# Fitting a minibinder to a GNAT acetyltransferase

A lone tryptophan sits on a strand of our target, a GNAT family acetyltransferase from Pseudomonadaceae. With nearby leucines and a proline, its broad ring forms a nonpolar patch bordered by charged residues. A minibinder of 63 residues is modelled against this surface.

Target sequence: MPVVVELLGPNLTEQDRQDLLKIYADAPEGLLTSEQSITTLIEQASQATHLLGARFNSRLLGAAVLKPEATHWTLSHLCVRALTRRRGVGSRLLDEATRLATEAGFPLQLQGVRNELGVLALIERAQKA

Starting binder: NPSSGEGKISAPELMKMIFEVMLKKKSKRIRRKAAKLPAEVSQNPSPETVAILHKELMKLANQ

The two are predicted to dock like this:
Amino acid sequence: MPVVVELLGPNLTEQDRQDLLKIYADAPEGLLTSEQSITTLIEQASQATHLLGARFNSRLLGAAVLKPEATHWTLSHLCVRALTRRRGVGSRLLDEATRLATEAGFPLQLQGVRNELGVLALIERAQKA
Amino acid sequence: NPSSGEGKISAPELMKMIFEVMLKKKSKRIRRKAAKLPAEVSQNPSPETVAILHKELMKLANQ
């Protein structure tokens, strides 16, 4: 029933892979660079164990890349299925990434969010709460 | 089934275990101690270092 955030990979199931393809196929144009395919993003992030997934009723409805770095942690490529806006999937991903970074003693930096209107709205709402 | 030859965990597998502790453990103290490990695992540690960190993580997980 609740949305569960988990680390995905390195061995994705076929269902999870297909769900991730659908999530990022819904991405606003500015979320992915022109050189990076959805498949490459999923493979590289899952192999590096930097891919967070938000799961509801056994299905992935959102994902983000969380990378621990030396002076900060970076959250990027935050994307959710358009059908899930009212379930707070993006907010759950952002909240959990923020908690993880904070518990590690690092600030969380958001990357790429300026180019994504839906993601920006989610970030602004979470920051005002 | 497979042998119980546990001791050769990969860095990606260890990273996943670390994040599971950070996401699931109720104790803030345990989560904060586990939270120190991702930076070490991200720097291409030797298999010996991975094994040491895995032991530390399992010790934390049993508290």

All structures and binding changes here are computed predictions, not laboratory measurements.

On the binder's first helix, Phe19, Met22 and Leu23 together cover the target's Leu7, Trp73 and Leu100, while the binder's Met15 and Lys16 reach the target's Thr49 and Gly9, respectively. The second helix meets the target's Pro68, Trp73, Glu103 and Ala104. Each trial makes replacements in the working design, the best sequence so far, and is judged against it.

1. What does K16L do in the binder's first helix? It is predicted to weaken binding sharply. Lys16 rests against the target's Leu7 and hydrogen bonds to the backbone of its Gly9, whereas the leucine variant cannot be placed reliably. Leucine keeps a greasy surface but has no donor in its side chain, so losing that bond is a plausible cause.

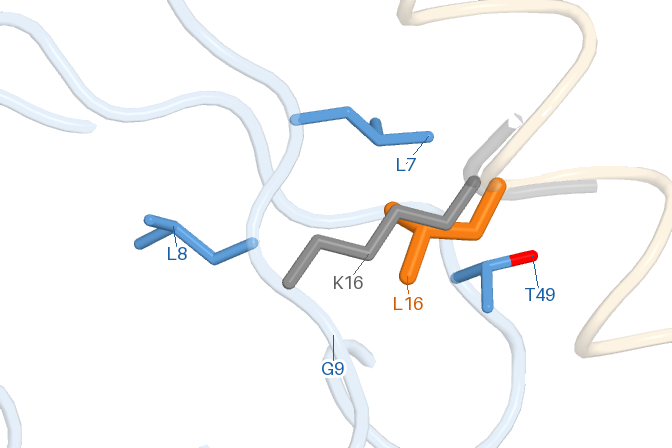
K16L beside target Leu7, Gly9 and Thr49, with the old side chain gray, the new one orange and target residues blue. Only one of the repeated predictions is pictured each time, with dashes for its possible hydrogen bonds; the text goes by what most predictions agree on, which may be fewer bonds.

2. How does the pair P12E/F19Y fare? Predicted binding is much weaker. The binder's Pro12 only grazes the target's Pro10, Gln47 and Thr49, while its Phe19 lies against the target's Leu7, Trp73 and Leu100. Adding a charge at one position and a hydroxyl at the other leaves no dependable arrangement, and this trial cannot separate their effects.

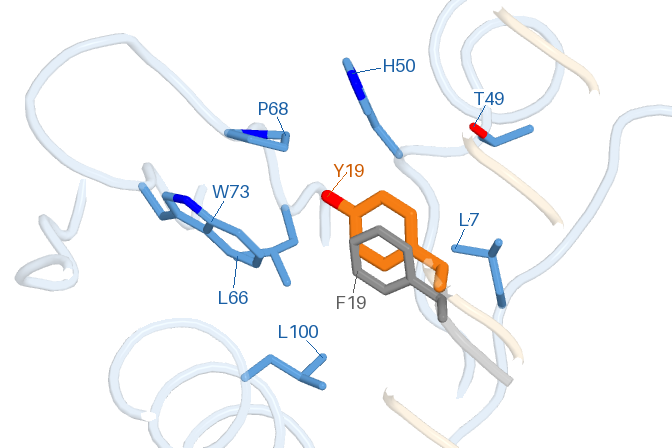
F19Y among target Leu7, Pro68, Trp73 and Leu100.

3. What happens with M15I, which trades one nonpolar side chain for another? The replacement is predicted to weaken binding greatly. Met15 leans on the target's Thr49, and with isoleucine the binder's position becomes uncertain. Isoleucine is shorter and branches next to the backbone, so it may lack methionine's flexible reach.

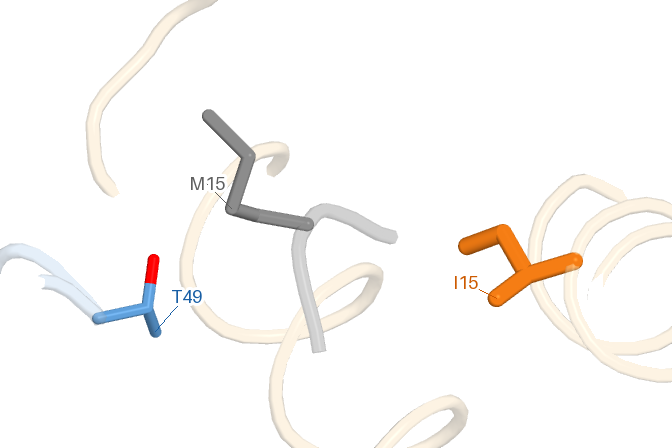
M15I near target Thr49, overlaid on the earlier design's pose.

4. What follows from removing a side chain with I18G? Binding is expected to be far weaker. Ile18 has no consistent contact with the target, so contacts do not explain why the variant lacks a reliable placement. Glycine may destabilize the first helix or leave a gap within the binder.

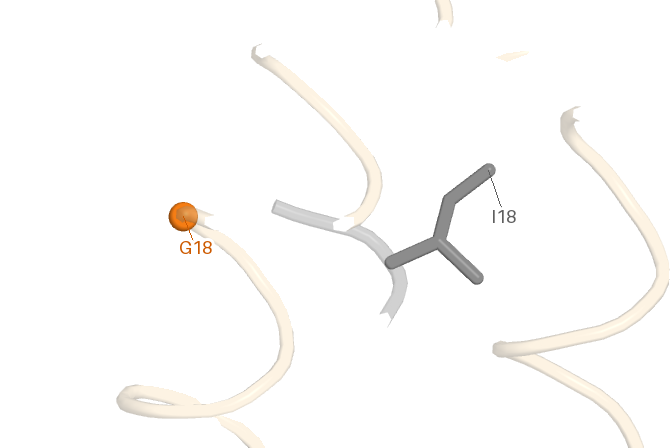
I18G overlaid on the earlier pose, with no target residue close enough to draw.

5. How does the first helix respond to M15S/M22E? Together they are predicted to weaken binding severely. Met15 meets the target's Thr49, while Met22 covers the target's Trp73 and Leu100 and makes a backbone hydrogen bond with its Arg99. The variant has no trustworthy fit. Glutamate probably suits that nonpolar surface poorly, but either replacement could be responsible.

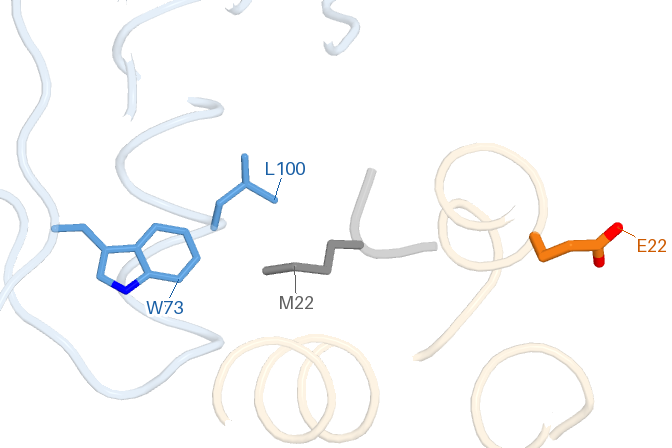
M22E beside target Trp73 and Leu100, overlaid on the earlier pose.

6. What does R31Y do in the second helix? Modelled binding weakens dramatically. Arg31 lies along the target's Glu103 and forms a salt bridge with it, though it also sits near the target's positive Arg99. Tyrosine removes both attraction and repulsion, and the binder's placement becomes doubtful, suggesting that the salt bridge matters more.

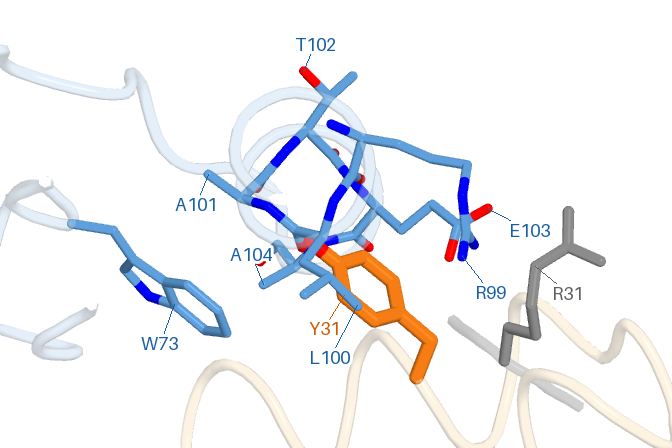
R31Y near target Arg99, Leu100 and Glu103, overlaid on the earlier pose.

7. What comes of introducing a ring with M22H? It is predicted to weaken binding by a wide margin. Met22 nestles against the target's Trp73 and Leu100, but no convincing complex emerges with histidine. A rigid, polar ring probably matches these neighbors less well than a pliable, nonpolar chain.

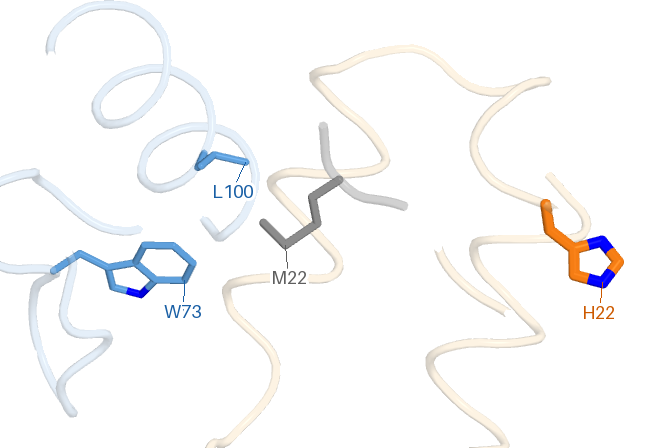
M22H beside target Trp73 and Leu100, overlaid on the earlier pose.

8. What if M15A trims the side chain to a methyl group? Predicted binding falls steeply. The binder, which touches the target's Thr49 through Met15, no longer has a clear position. Alanine generally favors helices, so lost reach seems a likelier cause than a disrupted helix.

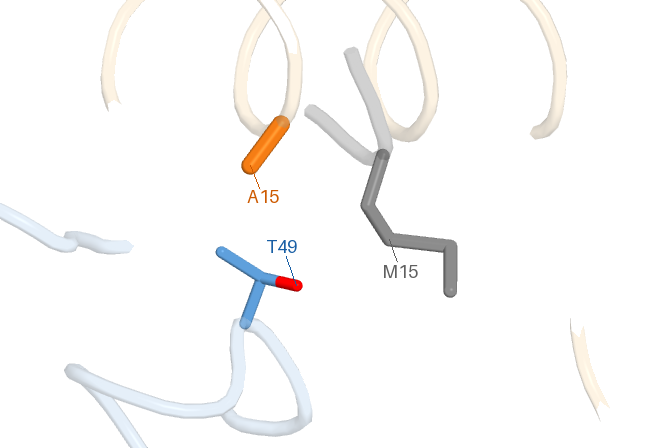
M15A near target Thr49, overlaid on the earlier pose.

9. How does M15T compare with the working design? It too is predicted to weaken binding greatly. Threonine could in principle hydrogen bond with the target's Thr49, which Met15 touches, but the variant cannot be placed with confidence. Alongside isoleucine and alanine, it suggests a preference for a long, unbranched side chain here.

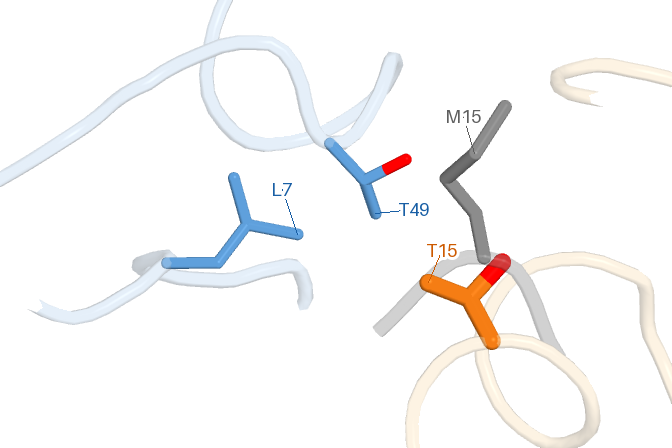
M15T near target Leu7 and Thr49, overlaid on the earlier pose.

10. What does reversing a charge with K16D do? Computed binding is far weaker, so the starting sequence remains the working design. Lysine's contacts with the target's Leu7 and Gly9 give way to an uncertain placement. Aspartate is short and cannot donate a side-chain hydrogen bond to a backbone carbonyl, which may explain the loss.

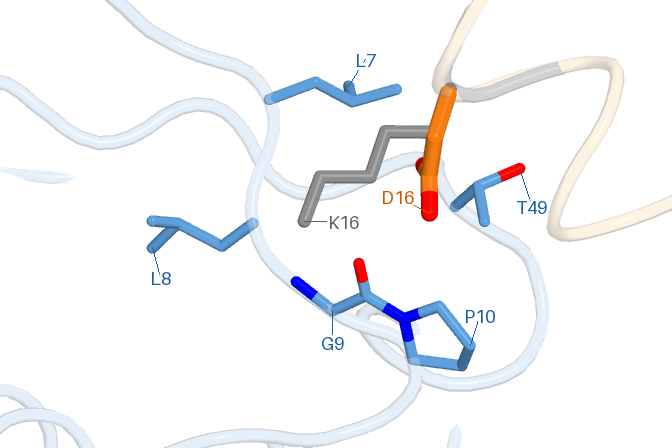
K16D near target Leu7, Gly9 and Pro10, overlaid on the earlier pose.

11. What does keeping that charge with K16R do? It is predicted to strengthen binding and joins the working design. Arg16 retains lysine's contact with the target's Leu7, also lies against its Gly9, Pro10 and Thr49, and hydrogen bonds to the backbone of its Leu8 as well as Gly9. Arginine's broad, donor-rich tip seems well matched to this loop. The binder also shifts: its Phe19 reaches the target's Pro68, its Ala39 meets the target's Phe106, and its Arg32 leaves the target's Glu103.

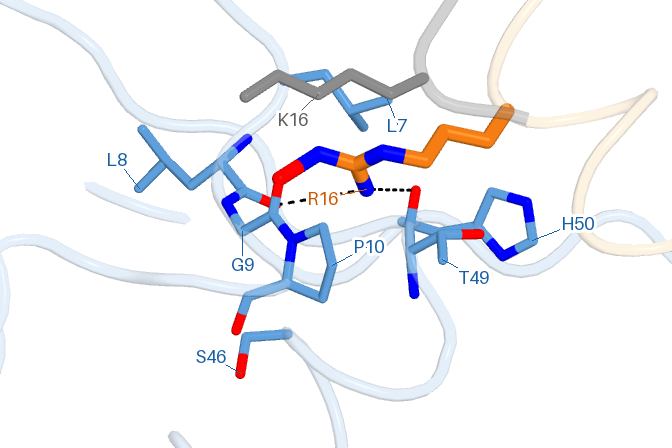
K16R beside target Leu7, Leu8, Gly9, Pro10 and Thr49.

12. How does the second helix take A35N? The replacement is predicted to weaken binding sharply. Ala35 now sits against the target's Glu103, and the asparagine variant finds no reliable fit. A larger, polar side chain may crowd this spot, and asparagine is also less favorable in a helix.

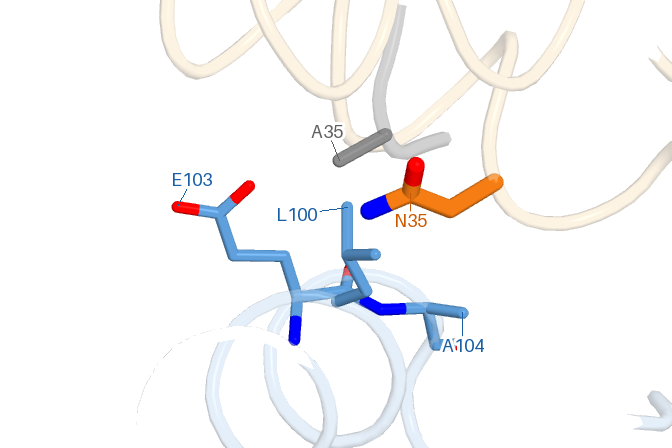
A35N near target Leu100, Glu103 and Ala104.

13. What about going smaller, with A35G? Predicted binding is again much weaker. Alanine's contact with the target's Glu103 disappears, and glycine only brushes the target's Trp73 and Ala104. With both a larger and a smaller residue faring poorly, alanine appears to offer a useful combination of snug fit and helix stability.

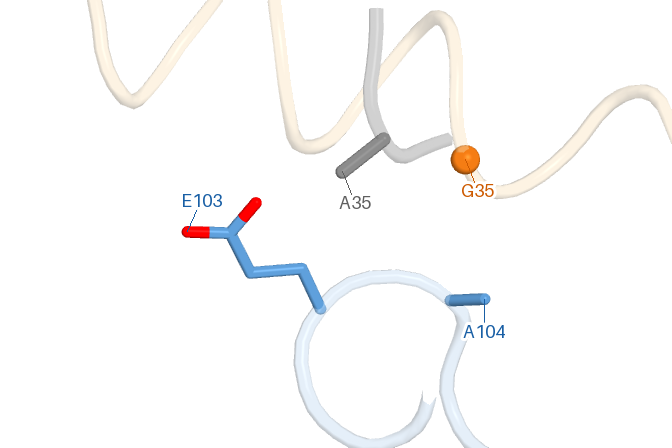
A35G beside target Glu103 and Ala104.

14. What does L23M change in the first helix? It is predicted to strengthen binding and is carried forward. In the working design, Leu23 touches the target's Glu6 and Leu100. Methionine keeps these and adds the target's Val5 and Glu96. Its longer, flexible chain plausibly fills more of the space between the target's strand and helix.

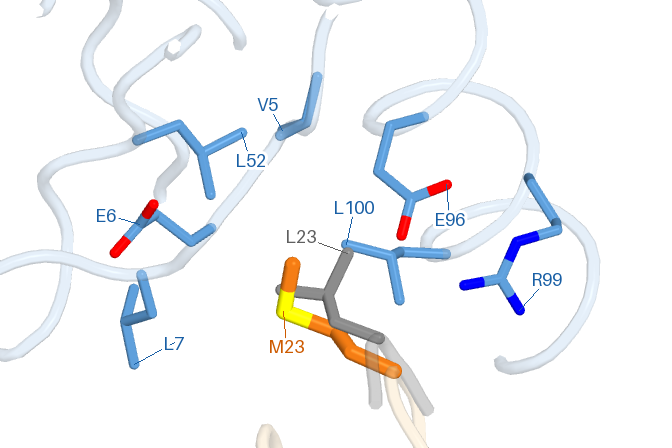
L23M among target Val5, Glu6, Glu96 and Leu100.

15. How does P38I fare in the second helix? Modelled binding strengthens, and the replacement is kept. Isoleucine rests on the target's Pro68 and Trp73 just as proline does, so the contact partners alone do not explain the gain. It may cover those rings better, or steady the helix by restoring the backbone hydrogen bond donor that proline lacks.

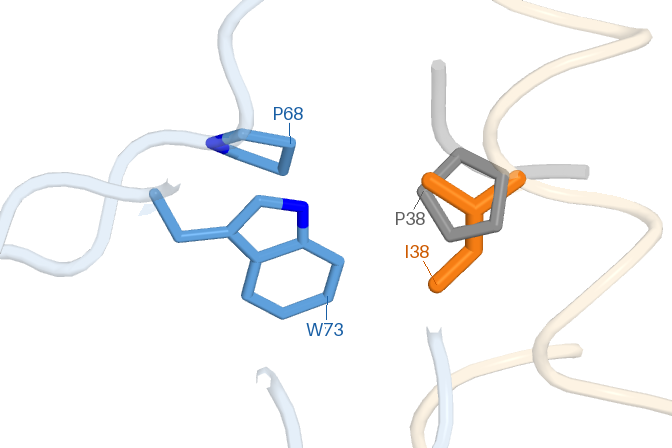
P38I beside target Pro68 and Trp73.

16. What is the effect of the pair F19Y/K26R? It is predicted to strengthen binding, and both replacements enter the working design. Tyr19 keeps phenylalanine's contacts with the target's Leu7, Trp73 and Leu100, while neither lysine nor arginine at binder loop position 26 steadily touches the target. Elsewhere, the binder's Met15 regains a lapsed contact with the target's Thr49. Neither replacement can take sole credit. The result casts suspicion on P12E in trial 2, although the surrounding sequence has changed since then.

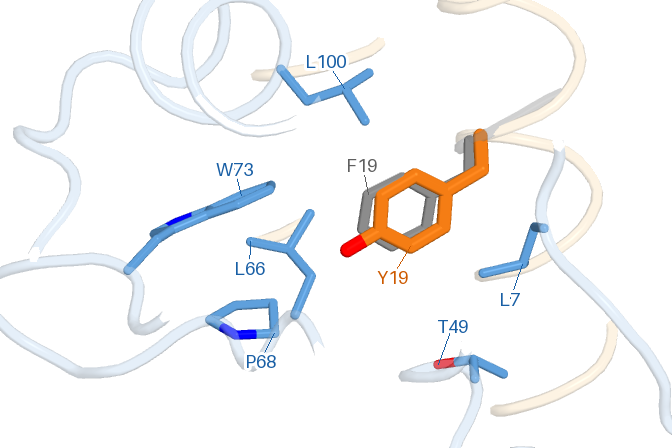
F19Y among target Leu7, Pro68, Trp73 and Leu100.

17. What does R16D do in this updated sequence? It is predicted to weaken binding drastically. Arg16 lies against the target's Leu7, Gly9, Pro10 and Thr49, and by now hydrogen bonds to the target backbone at Leu8, Gly9 and Ser46. With aspartate, no dependable complex emerges. As in trial 10, this site seems to call for a long hydrogen bond donor.

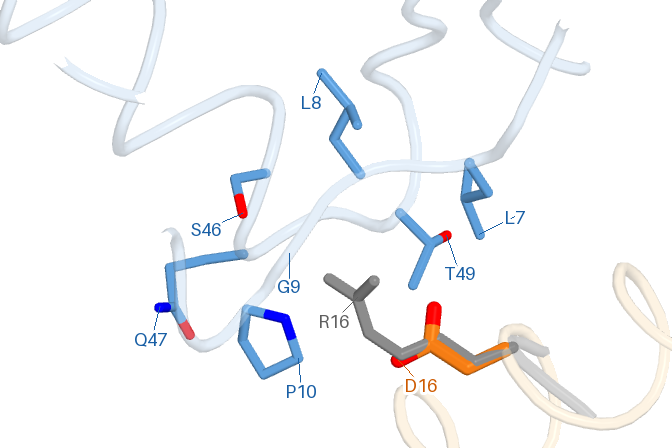
R16D near target Leu8, Gly9, Pro10 and Ser46, overlaid on the earlier pose.

18. What happens when I38F adds an aromatic ring? Predicted binding is far weaker, so isoleucine stays. Phe38 keeps the target's Pro68 and Trp73 as neighbors and also reaches its Leu7. The binder's Pro12 now meets the target's Pro10, and the binder's Tyr19 touches the target's Glu6 and hydrogen bonds to its Glu96. However, the binder's Arg16 loses the target's Leu7 and Pro10, along with the bond to its Ser46 backbone. The bulkier ring may disturb the arginine's fit at a cost the new contacts cannot repay.

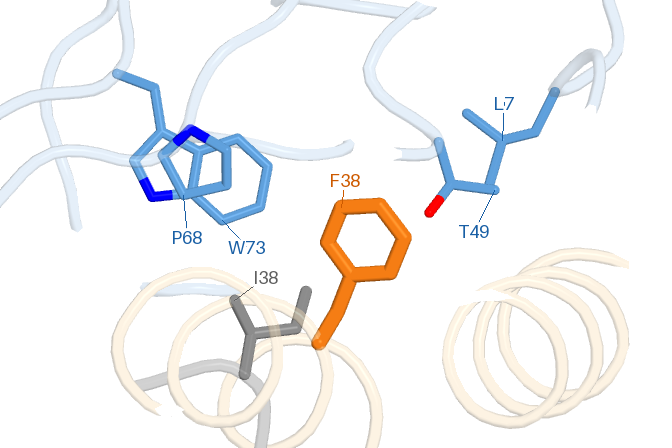
I38F beside target Leu7, Pro68 and Trp73.

The best design overall comes from trial 16. It carries K16R/F19Y/L23M/K26R/P38I, has a confidently modelled interface, and is predicted to bind far more strongly than the starting binder.

Final binder: NPSSGEGKISAPELMRMIYEVMMKKRSKRIRRKAAKLIAEVSQNPSPETVAILHKELMKLANQ

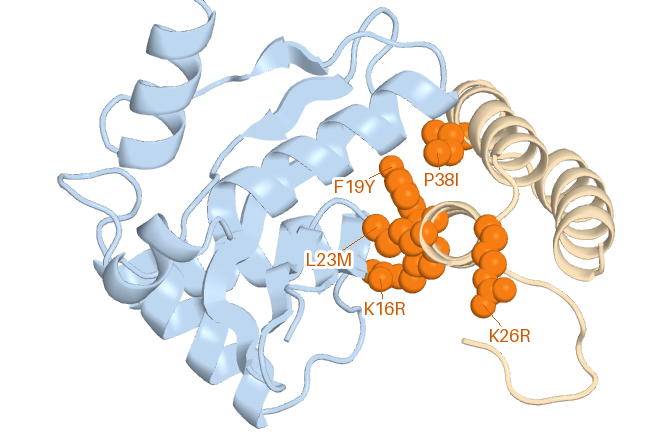
The whole final complex, with the target pale blue, the binder pale orange and side chains that differ from the start as orange spheres.

So what does this target want from a binder? The predictions favor nonpolar coverage of the target's Leu7, Pro68, Trp73 and Leu100. The binder supplies it with an aromatic ring at position 19, flexible methionines at 22 and 23, and isoleucine at 38. The advantage of its Tyr19 over phenylalanine is seen only together with Arg26.

Around that patch, the predictions favor arginine at binder position 16, donating hydrogen bonds to the target backbone at Leu8, Gly9 and Ser46, and another at binder position 31, pairing with the target's Glu103. They also favor a long methionine at binder position 15 beside the target's Thr49, and a compact alanine at binder position 35 against the target's Glu103 and Ala104.

On the binder, they argue against leucine or aspartate at 16, shorter or branched residues at 15, histidine at 22, tyrosine at 31, asparagine at 35, and glycine at helical positions 18 and 35. Phenylalanine at 38 is disfavored too, a reminder that a replacement can add contacts and still weaken predicted binding.